# Minibinder variants against bacterial NrdH-redoxin

Target, NrdH-redoxin: MSEGSIVLYTSRPCGQCDKVRELLDSWEVVYEERMLSEDPGYLKTLQEAGIYGTPVTFIGDDRVLGVQENKLKKKVGA

Starting binder, 87 residues: GLEKEYRKVAEEAAKVAEKYEKELPKSSAFAEIYDDVKDVLDAKEVTKKALRELMDNIASMEGYNHGPDEKAMKKFIKELLDILKNN

Computed backbone of the complex, before any changes:
Amino acid sequence: MSEGSIVLYTSRPCGQCDKVRELLDSWEVVYEERMLSEDPGYLKTLQEAGIYGTPVTFIGDDRVLGVQENKLKKKVGA
Amino acid sequence: GLEKEYRKVAEEAAKVAEKYEKELPKSSAFAEIYDDVKDVLDAKEVTKKALRELMDNIASMEGYNHGPDEKAMKKFIKELLDILKNN
């Protein structure tokens, strides 16, 4: 089911990615991590959506760019 | 009351977003911020807490990589933060 699915796009090195990972882990949120180095298609997908940085967290049809803690917490239901 | 003042601040932020709309048509960051501003304006009541959360979210985007939109996004974010911090 993709409904309510959470996907985190990351790169290396990326301190903000570490912060988002820590937040999601602390909230015990289940998510899939997609590291840009693992598949060039990931970067292409982000750029076609007008996204040029990491982290970005997709929650269903929604997205949260960067480390927007209050917004991320609300959207993941924590 | 203060709700009127808070709503005026959100309206000023929306005007800035409208100003940049044609310059940043494909920026996901711009679209996200614009939607956030509209959500604040569409609420039954604009609160100080809502404006502070909006300001915090926008400030976090100052360090985010905006790629080809970097220059325009920095100007946009600075104008928004000027409104939110001072009003």

The site centred on the target's loops from Gly50 to Pro55 and Gly66 to Gln68, a strand carrying Arg63 and Leu65, and a helix bearing Asn70, Lys71 and Lys74. The binder met it with its second and third helices and the loop following them. All structures and changes in binding described here were computed, not measured.

## Proline 68 to phenylalanine

Binder Pro68 lay in a loop against target Tyr52. Putting phenylalanine there loosened the starting design's predicted grip. The variant could not be placed reliably on the target, so its contacts were unknown. Proline's rigid ring may have helped shape the loop.

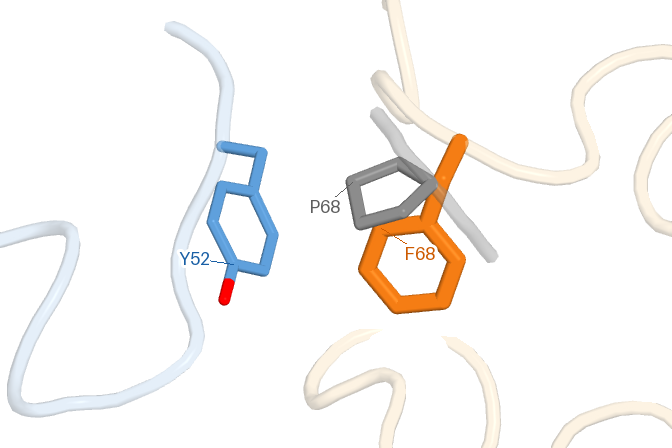
Proline 68 to phenylalanine, with the old side chain in gray, the new one in orange and target Tyr52 in blue. In every panel, a dashed line is a polar contact in that particular model; the text follows the consensus of the predictions, so the two can differ.

## Serine 28 to leucine

Binder Ser28, in helix 2, hydrogen-bonded to target Arg63 and the Gly50 backbone and touched Ile51. The predicted verdict on leucine was neutral. Leu28 rested against target Ile51 and Arg63, while binder Glu32 traded its polar links to target Leu65, Gln68 and Lys71 for a salt bridge with Arg63. Gains and losses may have cancelled.

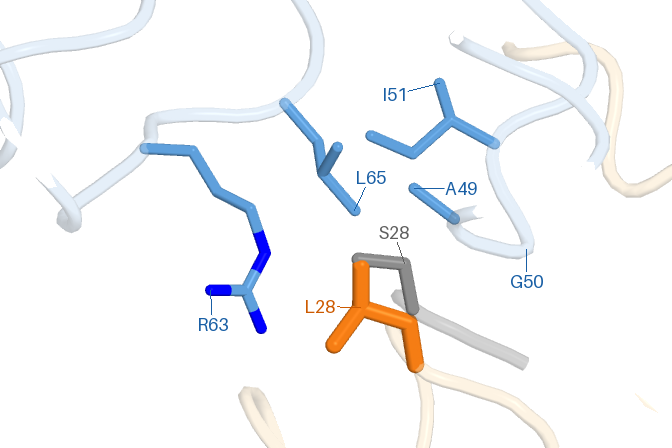
Serine 28 to leucine, beside target Gly50, Ile51 and Arg63.

## Glutamate 32 to tyrosine and histidine 66 to valine

Binder Glu32, in helix 2, paired with target Lys71 and hydrogen-bonded to Gln68 and the Leu65 backbone. Binder His66, in a loop, grazed target Tyr52. With both substitutions, the variant likely ranked below the start as a binder. No dependable bound structure emerged. Losing the charge pair was a plausible cause, but neither substitution was tested alone.

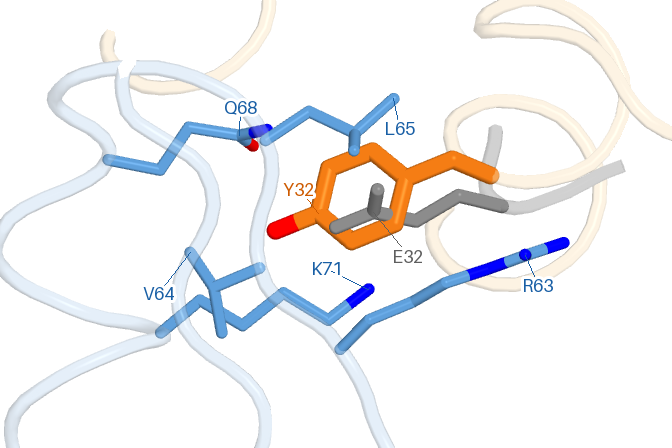
Glutamate 32 to tyrosine, near target Leu65, Gln68 and Lys71.

## Asparagine 57 to aspartate and aspartate 69 to tyrosine

Binder Asn57, in helix 3, leaned on target Gln68, and the binder's loop residue Asp69 scarcely reached target Tyr52. Together the substitutions greatly improved the predicted grip, and both were carried forward.

Asp57 hydrogen-bonded to the backbone of target Glu69, Asn70 and Lys71 and to the Asn70 side chain. Tyr69 packed against target Tyr52, while binder Ser28 lost its contacts. Backbone NH groups at the start of a helix suit a carboxylate, so capping the target helix probably helped, although the aromatic contact may also have contributed.

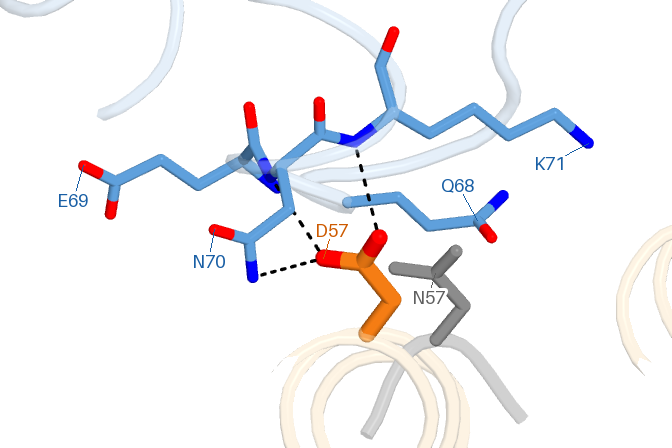
Asparagine 57 to aspartate, with target Gln68, Glu69, Asn70 and Lys71.

## Aspartate 57 to histidine

Binder Asp57 now capped the target helix at Glu69 to Lys71. The computed verdict on histidine was a loss against the best design so far. His57 touched and hydrogen-bonded to target Gln68 alone. Binder Ser28 regained hydrogen bonds, but these apparently could not make up for the missing cap.

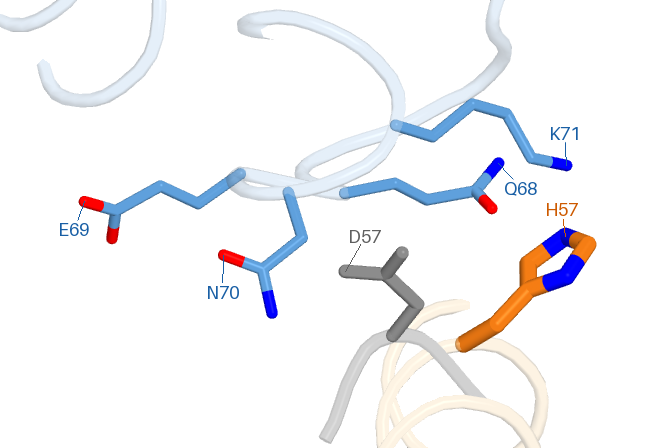
Aspartate 57 to histidine, beside target Gln68 through Lys71.

## Asparagine 65 to tyrosine

The binder's loop residue Asn65 lay against target Tyr52 and hydrogen-bonded to its backbone. With tyrosine, predicted binding fell below that of the best design so far. Tyr65 found no lasting contact, and binder Tyr69 also left target Tyr52. The ring was probably a poor fit where a small amide had reached the backbone.

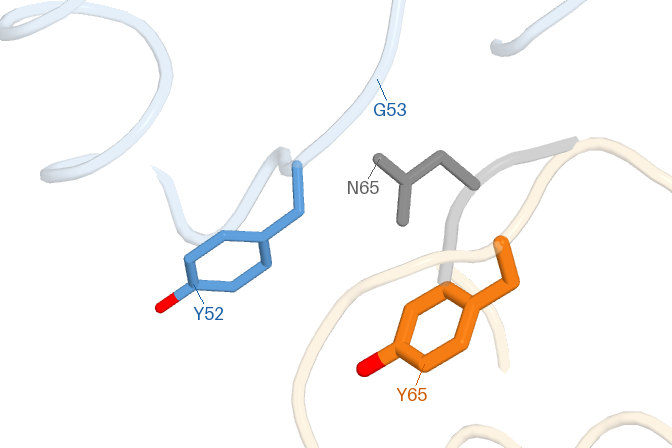
Asparagine 65 to tyrosine, near target Tyr52 and Gly53.

## Aspartate 56 to glutamate and tyrosine 64 to phenylalanine

Binder Asp56, in helix 3, brushed target Asn70. The binder's loop residue Tyr64 sat against target Gly53, Thr54, Leu65 and Gly66, hydrogen-bonding to the Gly53 backbone. The substitutions left the predicted grip about unchanged and were not kept.

Phe64 preserved the packing without the hydrogen bond, and Glu56 bonded to target Asn70. Either the ring mattered more than its hydroxyl, or new bonds offset the loss.

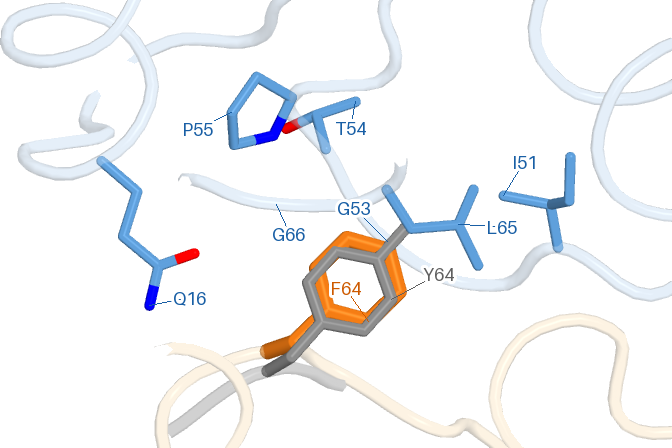
Tyrosine 64 to phenylalanine, among target Gly53, Thr54, Leu65 and Gly66.

## Aspartate 57 to glycine

Glycine removed the binder side chain that held the backbone of target Glu69 to Lys71. The predicted verdict was a large loss. Gly57 only skimmed target Gln68. This single substitution pointed to Asp57 as an anchor, though glycine's flexibility may also have weakened the binder's helix.

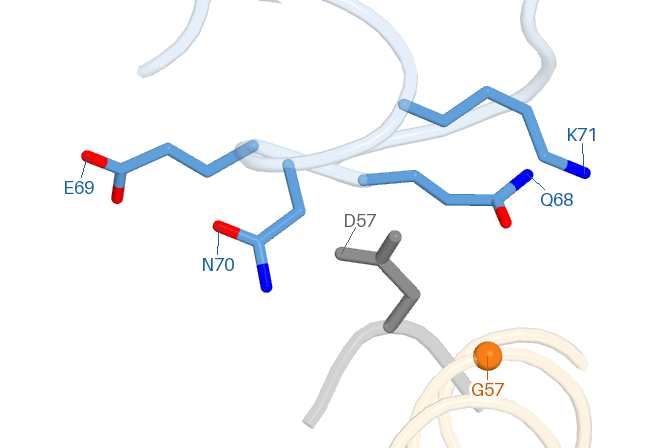
Aspartate 57 to glycine, opposite target Gln68 through Lys71.

## Glutamate 53 to histidine

Binder Glu53, in helix 3, touched target Asn70 and hydrogen-bonded to it through its own backbone. With histidine, the variant was expected to bind less well than the best design so far. His53 kept the contact but not the bond. Removing a negative charge near target Lys71 and Lys74 may have added to the cost.

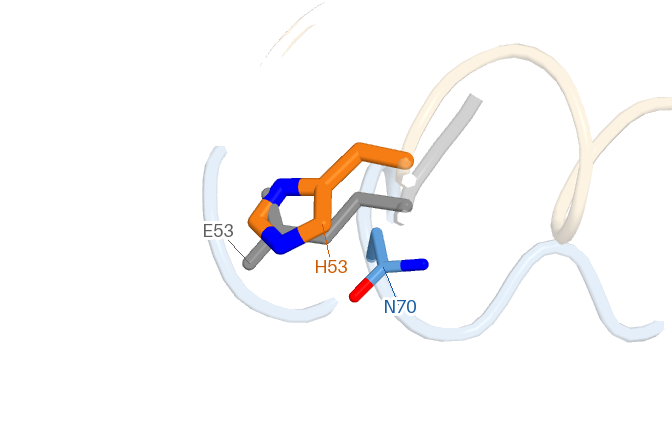
Glutamate 53 to histidine, next to target Asn70.

## Proline 68 to histidine

Binder Pro68 still rested on target Tyr52. Grafting histidine onto the best design so far loosened its modelled grip. His68 also lay against that tyrosine, so the contacts did not explain the loss. As with phenylalanine, the loop may have missed proline's backbone constraint.

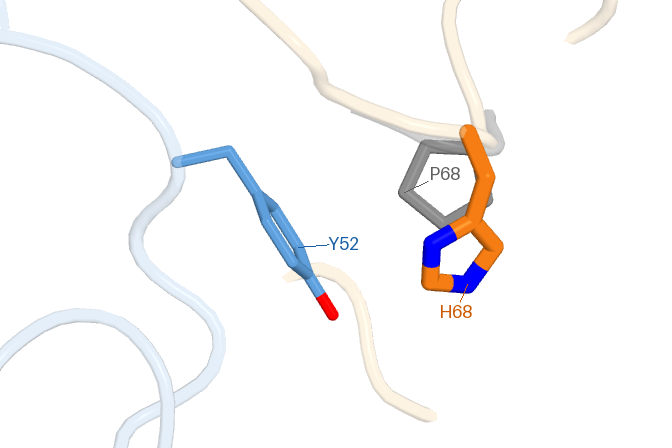
Proline 68 to histidine, beside target Tyr52.

## Serine 28 to alanine and glycine 63 to asparagine

Binder Ser28 had no persistent target contact at this stage, and the binder's loop residue Gly63 just reached target Gln16. The computed verdict on the pair was a gain, and both substitutions were kept.

Ala28 settled against target Gly50 with a hydrogen bond between their backbones, and the Asn63 backbone bonded to target Gln16. Binder Tyr64 added a bond to the target's Pro55 backbone. Alanine's preference for helices or a better seated loop could each account for the gain.

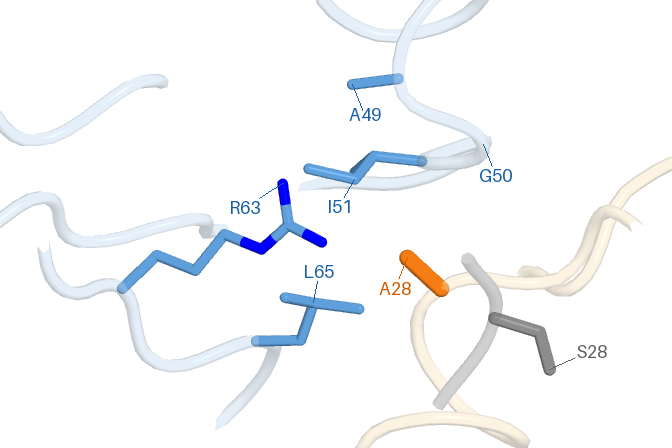
Serine 28 to alanine, with target Gly50, Ile51 and Arg63.

## Aspartate 36 to tyrosine and serine 60 to tyrosine

Binder Asp36, in helix 2, formed a salt bridge with target Lys71, and binder Ser60, in helix 3, hydrogen-bonded to the target's Val67 backbone. With both tyrosines, predicted binding ranked far below the best design so far.

Tyr36 lay on target Lys71, and Tyr60 lay on target Val67 while its backbone bonded to target Gln16. Bulky packing seemed a poor exchange for the original polar links, though the two effects could not be separated.

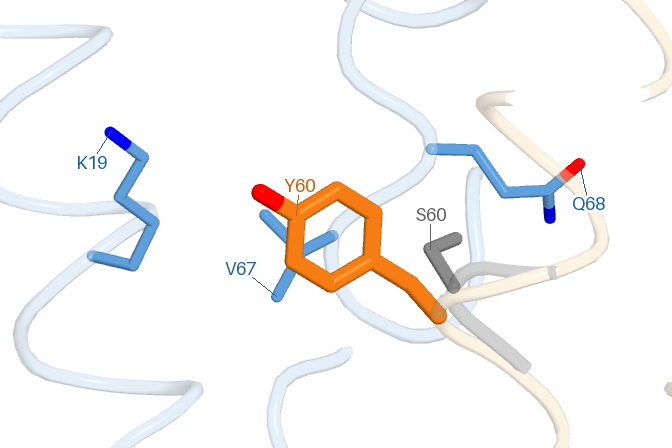
Serine 60 to tyrosine, near target Lys19, Val67 and Gln68.

## Lysine 26 to histidine and tyrosine 64 to lysine

The binder's loop residue Lys26 lightly touched target Gly50 and Tyr52, whereas binder Tyr64 nestled among target Gly53 to Pro55, Leu65 and Gly66. The substitutions sharply loosened the predicted grip, and the binder's placement became uncertain. Replacing a well-packed ring with a flexible, charged chain was the likelier cause, but His26 could not be excluded.

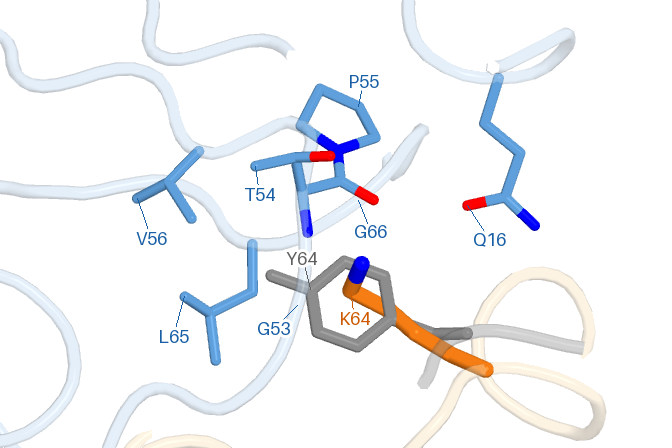
Tyrosine 64 to lysine, among target Gly53, Thr54, Pro55, Leu65 and Gly66.

## Alanine 28 to leucine and aspartate 57 to asparagine

Binder Ala28 sat against target Gly50, and binder Asp57 capped the target helix. The predicted verdict on changing both was a large loss. Leu28 left target Gly50 for Ile51, Arg63 and Leu65, while Asn57 touched only target Gln68. Leucine had been tolerated earlier, so the neutral amide's failure to cap the helix was the stronger suspect.

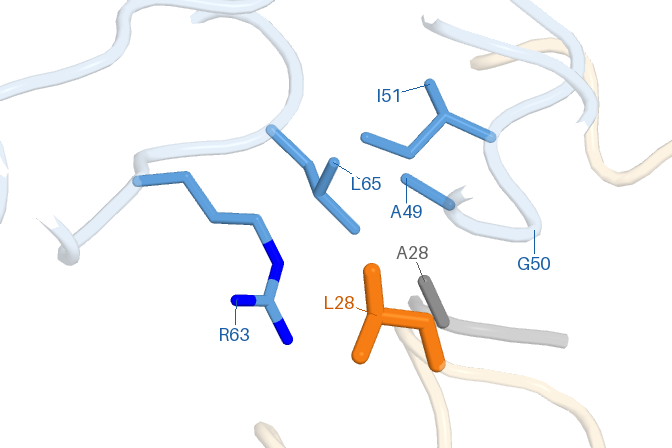
Alanine 28 to leucine, beside target Gly50, Ile51, Arg63 and Leu65.

## Serine 27 to alanine and aspartate 57 to glycine

The binder's loop residue Ser27 grazed target Gly50, while binder Asp57 held target Glu69 to Lys71. With these substitutions, expected binding ranked far below the best design so far. Ala27 remained peripheral and Gly57 made none of the capping bonds. Glycine alone had fared similarly, suggesting that it drove this loss.

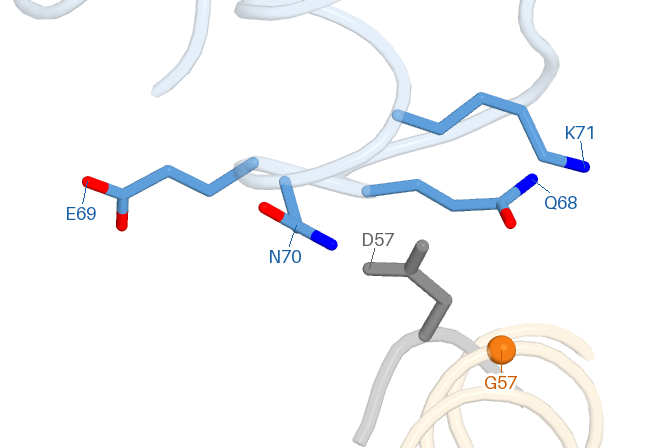
Aspartate 57 to glycine, with target Gln68, Glu69, Asn70 and Lys71.

## Alanine 13 to leucine and valine 16 to threonine

Binder Ala13 and Val16 lay in helix 1, without any regular contact with the target. Substituting them left the modelled grip about the same, and neither change was kept. Leu13 and Thr16 also stayed clear of the target, which probably explained the lack of effect.

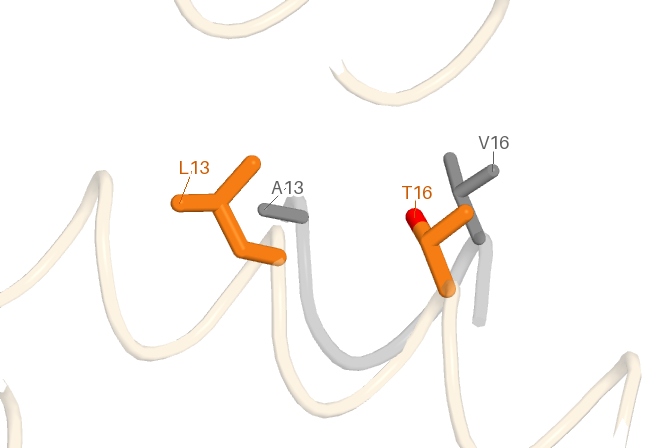
Alanine 13 to leucine and valine 16 to threonine, with no target residue near enough to draw.

## Alanine 28 to tyrosine and methionine 61 to glutamate

Binder Ala28 touched target Gly50, and binder Met61, in helix 3, covered target Leu65 and Gln68. The computed verdict was a large loss.

Tyr28 spread across target Gly50, Ile51, Arg63 and Leu65, and binder Glu32 lost its salt bridge with target Arg63. Glu61 hydrogen-bonded to target Gln68 but left Leu65. Crowding by the ring, a charge beside a hydrophobic residue, or both may have been responsible.

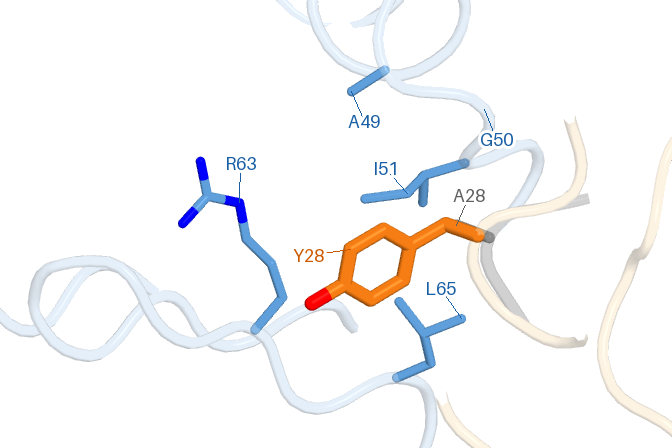
Alanine 28 to tyrosine, near target Gly50, Ile51, Arg63 and Leu65.

## Glutamate 32 to aspartate

Binder Glu32 lay along target Arg63 and formed salt bridges with both it and Lys71. With aspartate, predicted binding ranked above the best design so far, and the substitution was carried forward. Asp32 retained only the bridge to target Arg63, so the contacts did not explain the gain. A shorter side chain may have given up less freedom on binding.

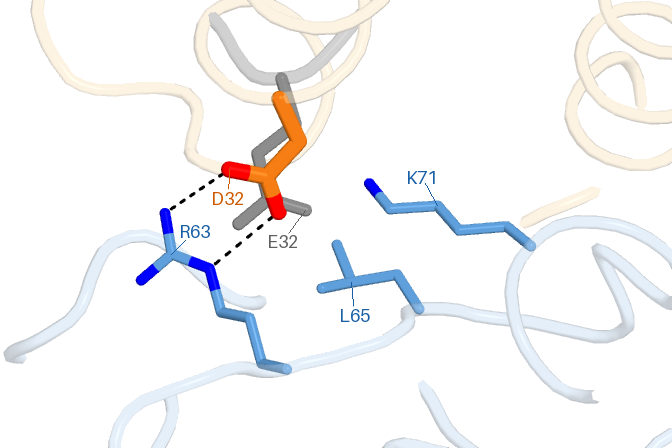
Glutamate 32 to aspartate, with target Arg63, Leu65 and Lys71.

## Asparagine 65 to isoleucine

Binder Asn65 touched target Tyr52 and Gly53 and hydrogen-bonded to the Tyr52 backbone. Isoleucine loosened the predicted grip. Ile65 made no stable contact, and binder Tyr64 lost its bond to target Pro55. Like the tyrosine variant, this suggested that the small amide helped seat the loop.

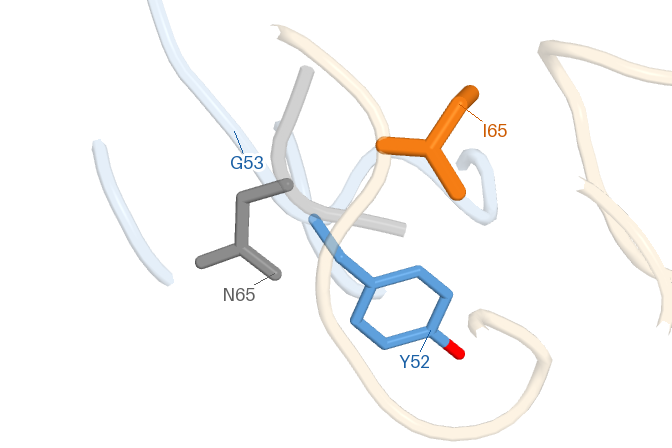
Asparagine 65 to isoleucine, beside target Tyr52 and Gly53.

## The best design and what the target favored

The best design overall combined serine 28 to alanine, glutamate 32 to aspartate, asparagine 57 to aspartate, glycine 63 to asparagine and aspartate 69 to tyrosine. It was predicted to bind far better than the start, with a confidently modelled interface.

Final binder: GLEKEYRKVAEEAAKVAEKYEKELPKSAAFADIYDDVKDVLDAKEVTKKALRELMDDIASMENYNHGPYEKAMKKFIKELLDILKNN

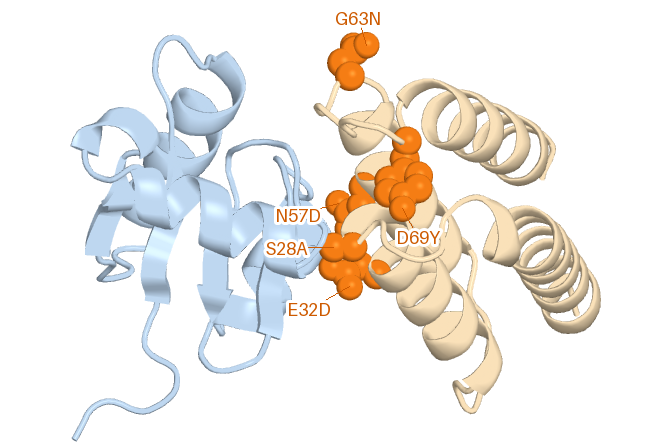
The final complex, with the target pale blue, the binder pale orange and side chains that differ from the start as orange spheres.

The predictions favored an acidic helical face on the binder. The clearest preference was for Asp57, capping the target helix at Glu69 to Lys71. Around it, binder Asp32, Asp36 and Glu53 paired with target Arg63, Lys71 and Lys74, respectively.

In the binder's loop, they favored an aromatic ring at 64, asparagine at 65 and proline at 68. Small residues at binder positions 28 and 60, hydrophobic Met61, Asn63 and Tyr69 completed the preferred surface, though their support came from paired substitutions. The changes to avoid, by these predictions, were removing the carboxylate at 57 or 53, replacing Pro68 and putting bulky or hydrophobic side chains at 65. Less certainly, the same held for tyrosine at 28, 32, 36 or 60 and for a charge at 61 or 64.